Variants of a minibinder against a DUF5329 domain-containing protein

The target is a DUF5329 domain-containing protein from Gammaproteobacteria.

Target sequence: MKTALVAWLVAFSVNAFASVHAEIDHLLYYVASTDCQYERNGSLHNGAEAVKHIQRKYDYYRDDIQSAEDFIAYSASKSALSGRYYWIHCDGQAPQKSQDWLSAELIRFRMAS

Starting binder sequence: PSAEFEREVAELVEMYKRAVRRELVRLGKFSDAEIADLVARAEAYVRREAYENGVSVKALADLDAPELIEYLLSQ

Every structure here is predicted, and every binding outcome is computed from those structures rather than measured.

The first variant changes binder leucine 27 to alanine. Leu27, in helix 1, only grazes target Tyr60. After the change, the binder is predicted to hold the target more tightly than the starting design does. Ala27 makes no lasting contact, but binder Glu23 moves its hydrogen bond from target Tyr60 to Tyr61, and binder Arg26 settles against that same Tyr61. The smaller side chain may give these neighbors room to rearrange. This variant becomes the working design.

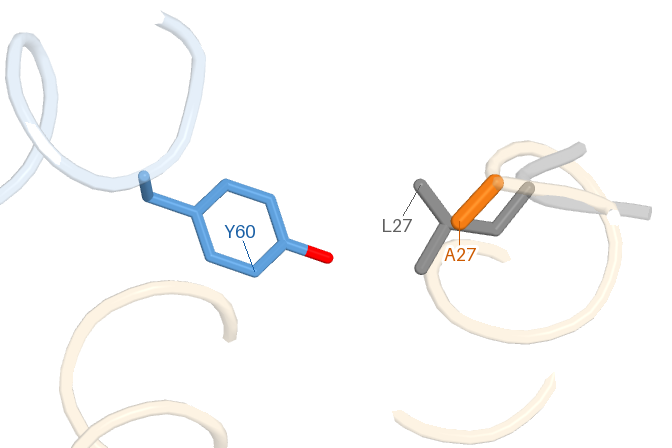
Leucine 27 to alanine beside target Tyr60, with the old side chain in gray, the new one in orange and target residues in blue. Each close-up shows one of several predicted models, with close polar atoms joined by dashes; the text goes by what most predictions agree on, which may be fewer bonds.

Next, binder glutamate 23 changes to aspartate. From helix 1, Glu23 hydrogen-bonds to target Tyr61 and lies against Tyr61 and Ala80. With aspartate in place, predicted engagement of the target is far worse than with the working design. No reliable bound arrangement emerges. Since the charge is the same, the shorter reach is the likely cause.

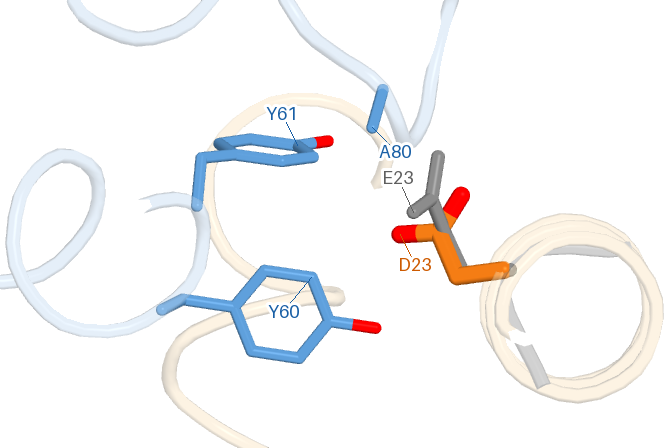
Glutamate 23 to aspartate, overlaid on the working design's pose, with target Tyr60, Tyr61 and Ala80.

Changing glutamate 23 to isoleucine replaces the hydrogen-bonding partner of target Tyr61 with a branched hydrocarbon. Relative to the working design, this makes a far poorer predicted binder. Ile23 rests on target Tyr60 instead, and binder Arg26 loses its packing against target Tyr61. Nonpolar contact apparently cannot stand in for a well-placed carboxylate.

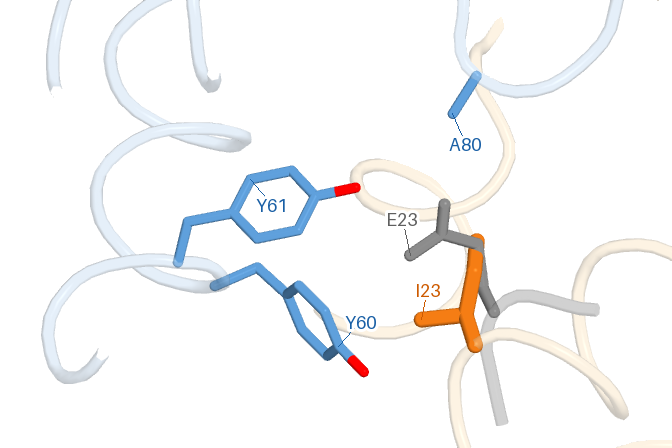
Glutamate 23 to isoleucine, with target Tyr60, Tyr61 and Ala80.

Another variant changes binder arginine 26 to alanine. Arg26, in helix 1, leans on target Tyr61 and forms a salt bridge with target Asp64. Given this change, binding is expected to be essentially unaltered. Ala26 has no persistent contact, which suggests that the arginine's interactions add little net benefit. The working design keeps Arg26.

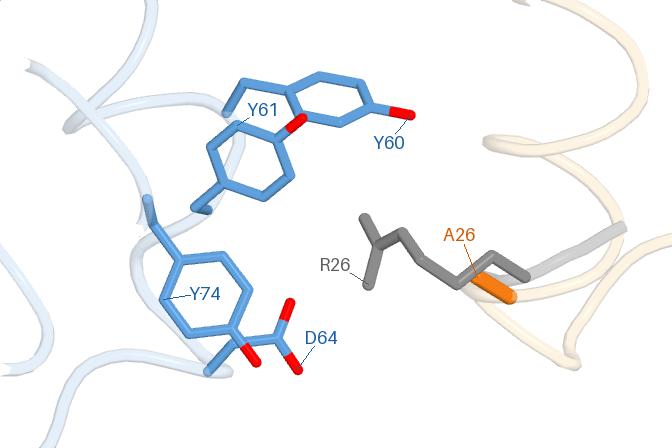
Arginine 26 to alanine, with target Tyr60, Tyr61, Asp64 and Tyr74.

In helix 4, binder alanine 65 changes to isoleucine. Ala65 lightly brushes target Ala80 and Leu81, both in a loop. After the change, the modelled hold on the target is far looser than the working design's. The binder cannot be placed with confidence, perhaps because a branched side chain does not fit so close to the loop.

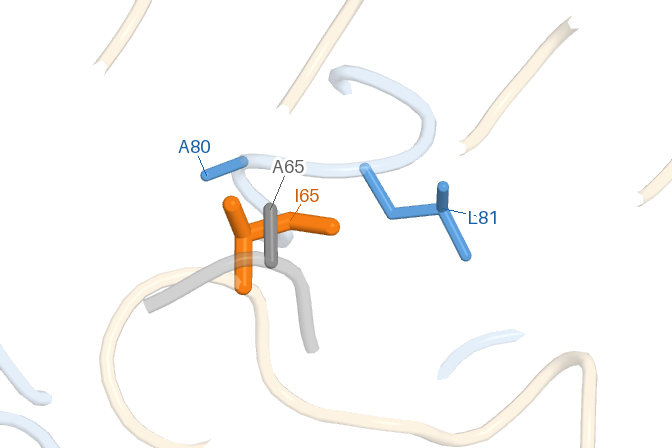
Alanine 65 to isoleucine, overlaid on the working design's pose, with target Ala80 and Leu81.

Farther along helix 4, binder glutamate 70 changes to methionine. Glu70 makes only marginal contact with target Tyr60. With methionine in place, the target is predicted to be engaged better than by the working design. Met70 lies against target Arg56 and Tyr60, and binder Glu23 gains a hydrogen bond to that tyrosine. A flexible, nonpolar side chain probably suits the aromatic ring and the hydrocarbon stem of the arginine. Met70 joins Ala27 in the working design.

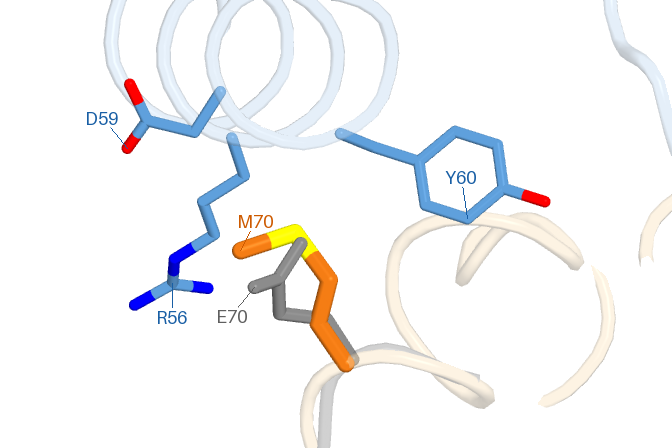
Glutamate 70 to methionine, with target Arg56, Asp59 and Tyr60.

In the loop before helix 4, the binder's own aspartate 64 changes to histidine. The aspartate forms a salt bridge with target Lys57, nestles against Ser79 and Ala80, and hydrogen-bonds to Ser79, Tyr86 and the backbone of Ala80 and Leu81. Compared with the working design, the variant is a far poorer binder in the prediction. It has no dependable docked structure. A largely neutral ring presumably cannot replace a compact anion among these hydrogen-bond donors.

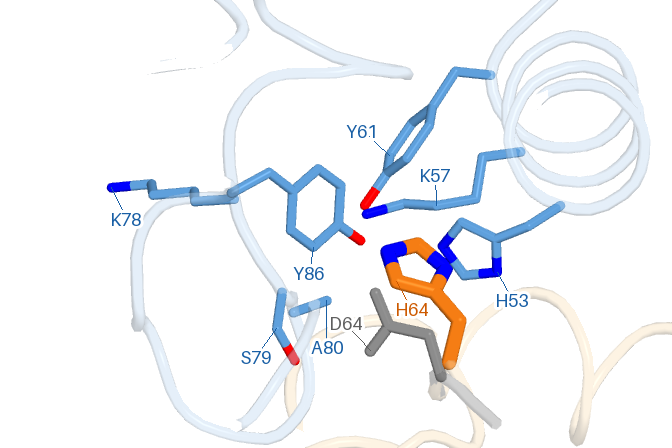
Aspartate 64 to histidine, overlaid on the working design's pose, with target residues including Lys57, Ser79, Ala80 and Tyr86.

Changing binder alanine 65 to glycine removes the methyl group from a residue that skims target Ala80 and Leu81. Given this change, expected binding is greatly diminished. Gly65 retains a faint contact with target Leu81, and binder Pro66 comes away from target Lys57. Glycine may loosen the start of helix 4. Taken with the isoleucine result, this suggests a need for a residue that is small yet supports a helix.

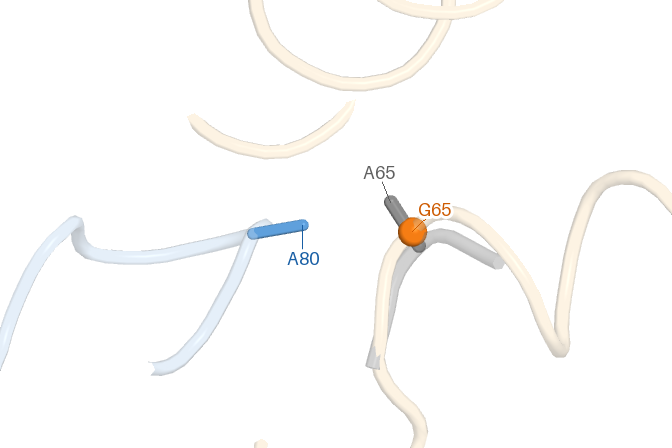
Alanine 65 to glycine, with target Ala80.

The next change is binder proline 66 to methionine. Pro66, early in helix 4, sits among target Lys57, Tyr60, Tyr61 and Ala80. After the change, the binder is predicted to grip far more loosely than the working design. Met66 keeps these partners except Ala80, which binder Ala65 now meets, and binder Glu23 loses its hydrogen bond to target Tyr60. Proline's compact, rigid ring may set a geometry that a flexible chain cannot maintain.

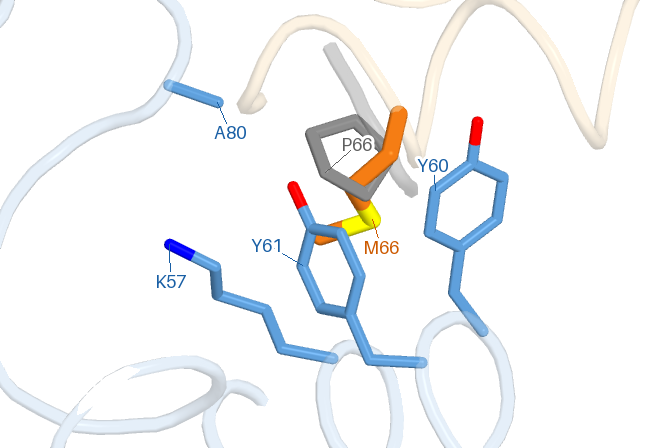
Proline 66 to methionine, with target Lys57, Tyr60, Tyr61 and Ala80.

Back in helix 1, binder glutamate 23 changes to tyrosine. At this stage Glu23 touches and hydrogen-bonds to both target Tyr60 and Tyr61. With tyrosine in place, computed engagement is far worse than with the working design. The prediction settles on no convincing complex. The ring is probably too bulky, and its hydroxyl a poor substitute for the carboxylate.

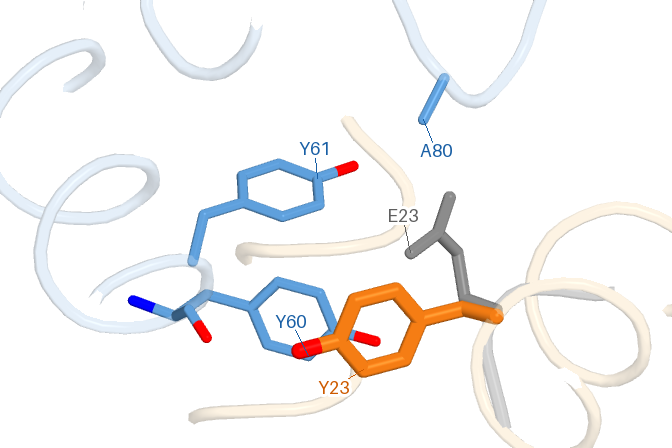
Glutamate 23 to tyrosine, overlaid on the working design's pose, with target Tyr60, Tyr61 and Ala80.

Changing binder proline 66 to leucine puts a branched chain where the ring meets target Lys57, Tyr60, Tyr61 and Ala80. Relative to the working design, the result is predicted to be a much poorer binder. Leu66 reaches the same residues, and binder Ala65 presses on target Ala80 and Leu81. However, binder Glu23 loses its hydrogen bond to target Tyr60 and its packing with Tyr61, while binder Lys58 leaves target Ser43. As with methionine, a larger residue seems to fit only by disturbing other contacts.

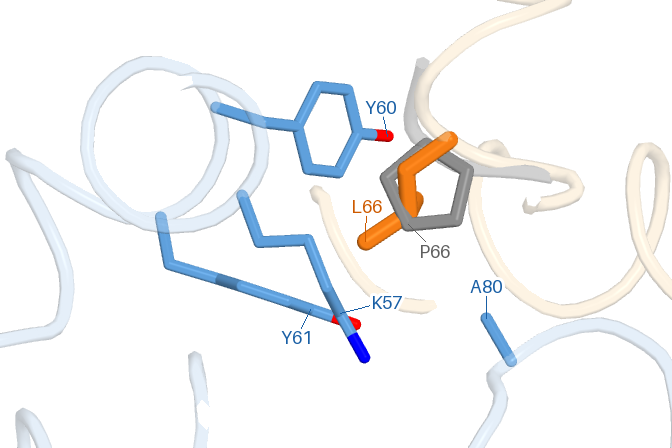
Proline 66 to leucine, with target Lys57, Tyr60, Tyr61 and Ala80.

Another variant changes binder aspartate 64 to leucine, exchanging the carboxylate that meets target Lys57, Tyr86 and the Ser79 to Leu81 segment for a hydrocarbon of similar shape. Given this change, binding is expected to fall sharply. No trustworthy placement is found. Leucine would probably leave the target's polar groups covered but without partners.

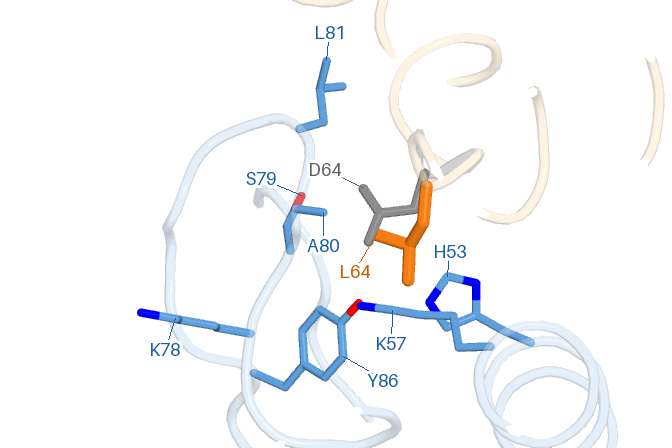
Aspartate 64 to leucine, overlaid on the working design's pose, with target residues including Lys57, Ser79, Ala80, Leu81 and Tyr86.

Next, binder arginine 26 changes to histidine, replacing the side chain that lies on target Tyr61 and pairs with target Asp64. After the change, the predicted hold is about as tight as the working design's. His26 hydrogen-bonds to target Asp64, and binder Glu23 gives up its bond to target Tyr60. Neither that bond nor the salt bridge appears essential. The change is not carried forward.

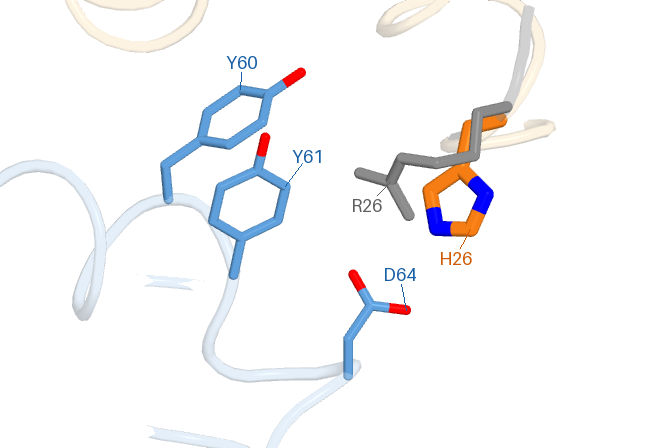
Arginine 26 to histidine, with target Tyr60, Tyr61 and Asp64.

In helix 4, binder glutamate 67 changes to tyrosine. Glu67 hydrogen-bonds to target His53 and lies along target Arg56, forming a salt bridge with it. With tyrosine in place, the target is modelled as engaged about as well as by the working design. Tyr67 still rests on Arg56, but binder Lys58 leaves target Ser43, and binder Ala61 loses its backbone hydrogen bond to target Asn41. Packing by the ring may offset the lost polar contacts. The working design is unchanged.

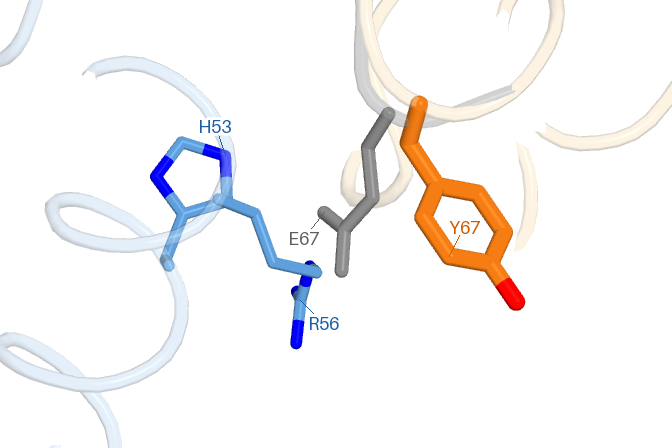
Glutamate 67 to tyrosine, with target His53 and Arg56.

Changing glutamate 67 to leucine replaces the same partner of target His53 and Arg56 with an aliphatic side chain. Relative to the working design, this makes a far better predicted binder. Leu67 fits against target Arg56 and Lys57. The backbones of binder Asp62 and Leu63 now hydrogen-bond to target His53, and Asp62 also lies against target Arg40. Leucine seems to match the hydrocarbon stems of Arg56 and Lys57 better than glutamate or tyrosine does, and may free His53 to meet the binder's backbone. Leu67 enters the working design.

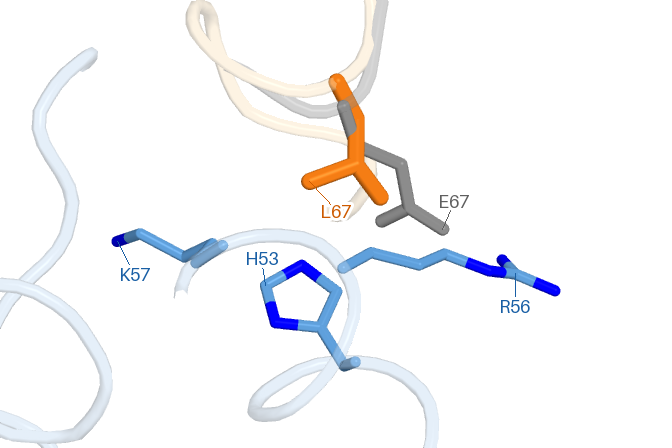
Glutamate 67 to leucine, with target His53, Arg56 and Lys57.

Changing binder arginine 26 to glycine removes the whole side chain that contacts target Tyr61 and Asp64. Given this change, expected binding is diminished. Gly26 holds no stable contact, and binder Asp62 loses its packing against target Arg40. Since alanine is tolerated here in an earlier background, glycine's tendency to weaken a helix is a likelier cause than the missing salt bridge.

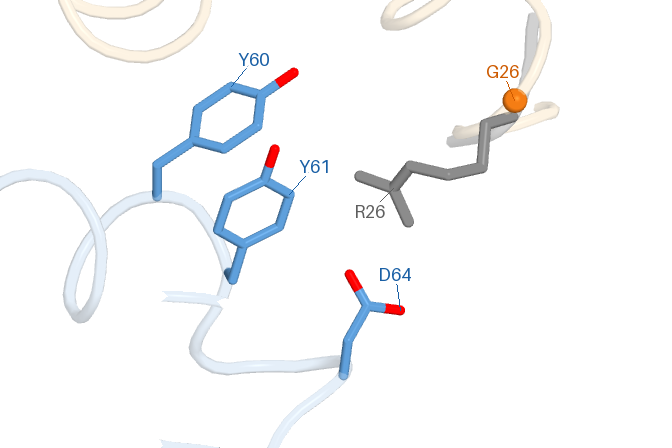
Arginine 26 to glycine, with target Tyr60, Tyr61 and Asp64.

Changing binder aspartate 64 to glutamate lengthens the side chain held by target Lys57, Ser79, Tyr86 and the backbone of Ala80 and Leu81. After the change, the binder is predicted to hold on more loosely than the working design. Glu64 keeps most of this network, adding a hydrogen bond to target Asn41 and packing against His53 and Leu81, but it loses the bond to the Leu81 backbone. Binder Arg22, Asp62 and Leu63 also lose contacts with target Ala80, Arg40 and His53, respectively. The retained carboxylate probably explains why the loss is milder than with histidine or leucine, while the added length may displace nearby contacts.

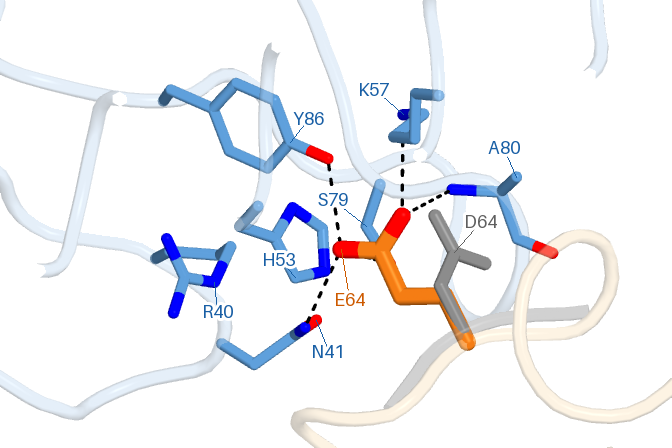
Aspartate 64 to glutamate, with target Arg40, Asn41, His53, Lys57, Ser79, Ala80 and Tyr86.

In helix 1, binder alanine 19 changes to leucine. Ala19 sits directly against target Leu81. With leucine in place, predicted engagement is far worse than with the working design. The binder's position becomes uncertain, plausibly because the larger side chain takes the space that Leu81 occupies.

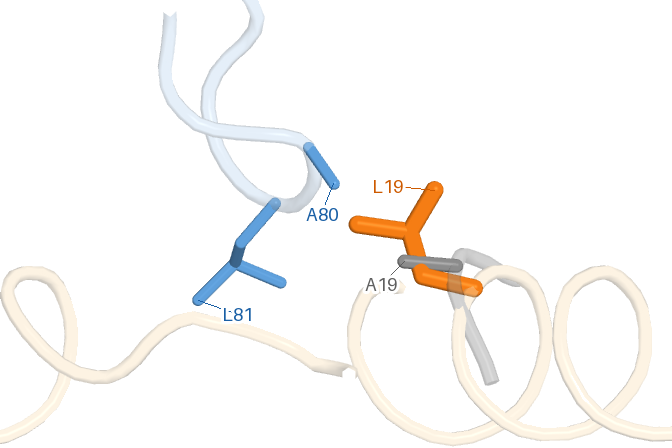
Alanine 19 to leucine, overlaid on the working design's pose, with target Ala80 and Leu81.

The best design of the series combines leucine 27 to alanine, glutamate 67 to leucine and glutamate 70 to methionine, and it is predicted to bind far better than the starting design.

Final binder sequence: PSAEFEREVAELVEMYKRAVRRELVRAGKFSDAEIADLVARAEAYVRREAYENGVSVKALADLDAPLLIMYLLSQ

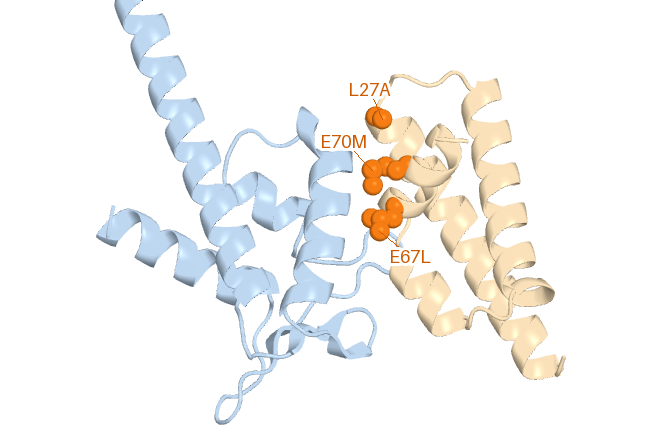
The final complex, with the target in pale blue, the binder in pale orange and the side chains that differ from the start as orange spheres.

Against this target, the predictions favor carboxylates of particular lengths. Binder position 64 calls for aspartate to meet target Lys57, Tyr86 and the Ser79 to Leu81 loop, while position 23 calls for glutamate to reach target Tyr60 and Tyr61. Every replacement tried at either position lowers predicted binding, even when it keeps the charge.

Along the target helix bearing Arg56, Lys57 and Tyr60, the predictions favor nonpolar packing, with a rigid proline at binder position 66, leucine at 67 and methionine at 70. The latter two outperform glutamate despite the positive charge nearby. Beside target Leu81, alanine is preferred at binder positions 19 and 65, and it also does better than leucine at 27. Binder position 26 accepts arginine, histidine or alanine. The predictions argue against added bulk at 19, 65 and 66, and against glycine at the helical positions 26 and 65.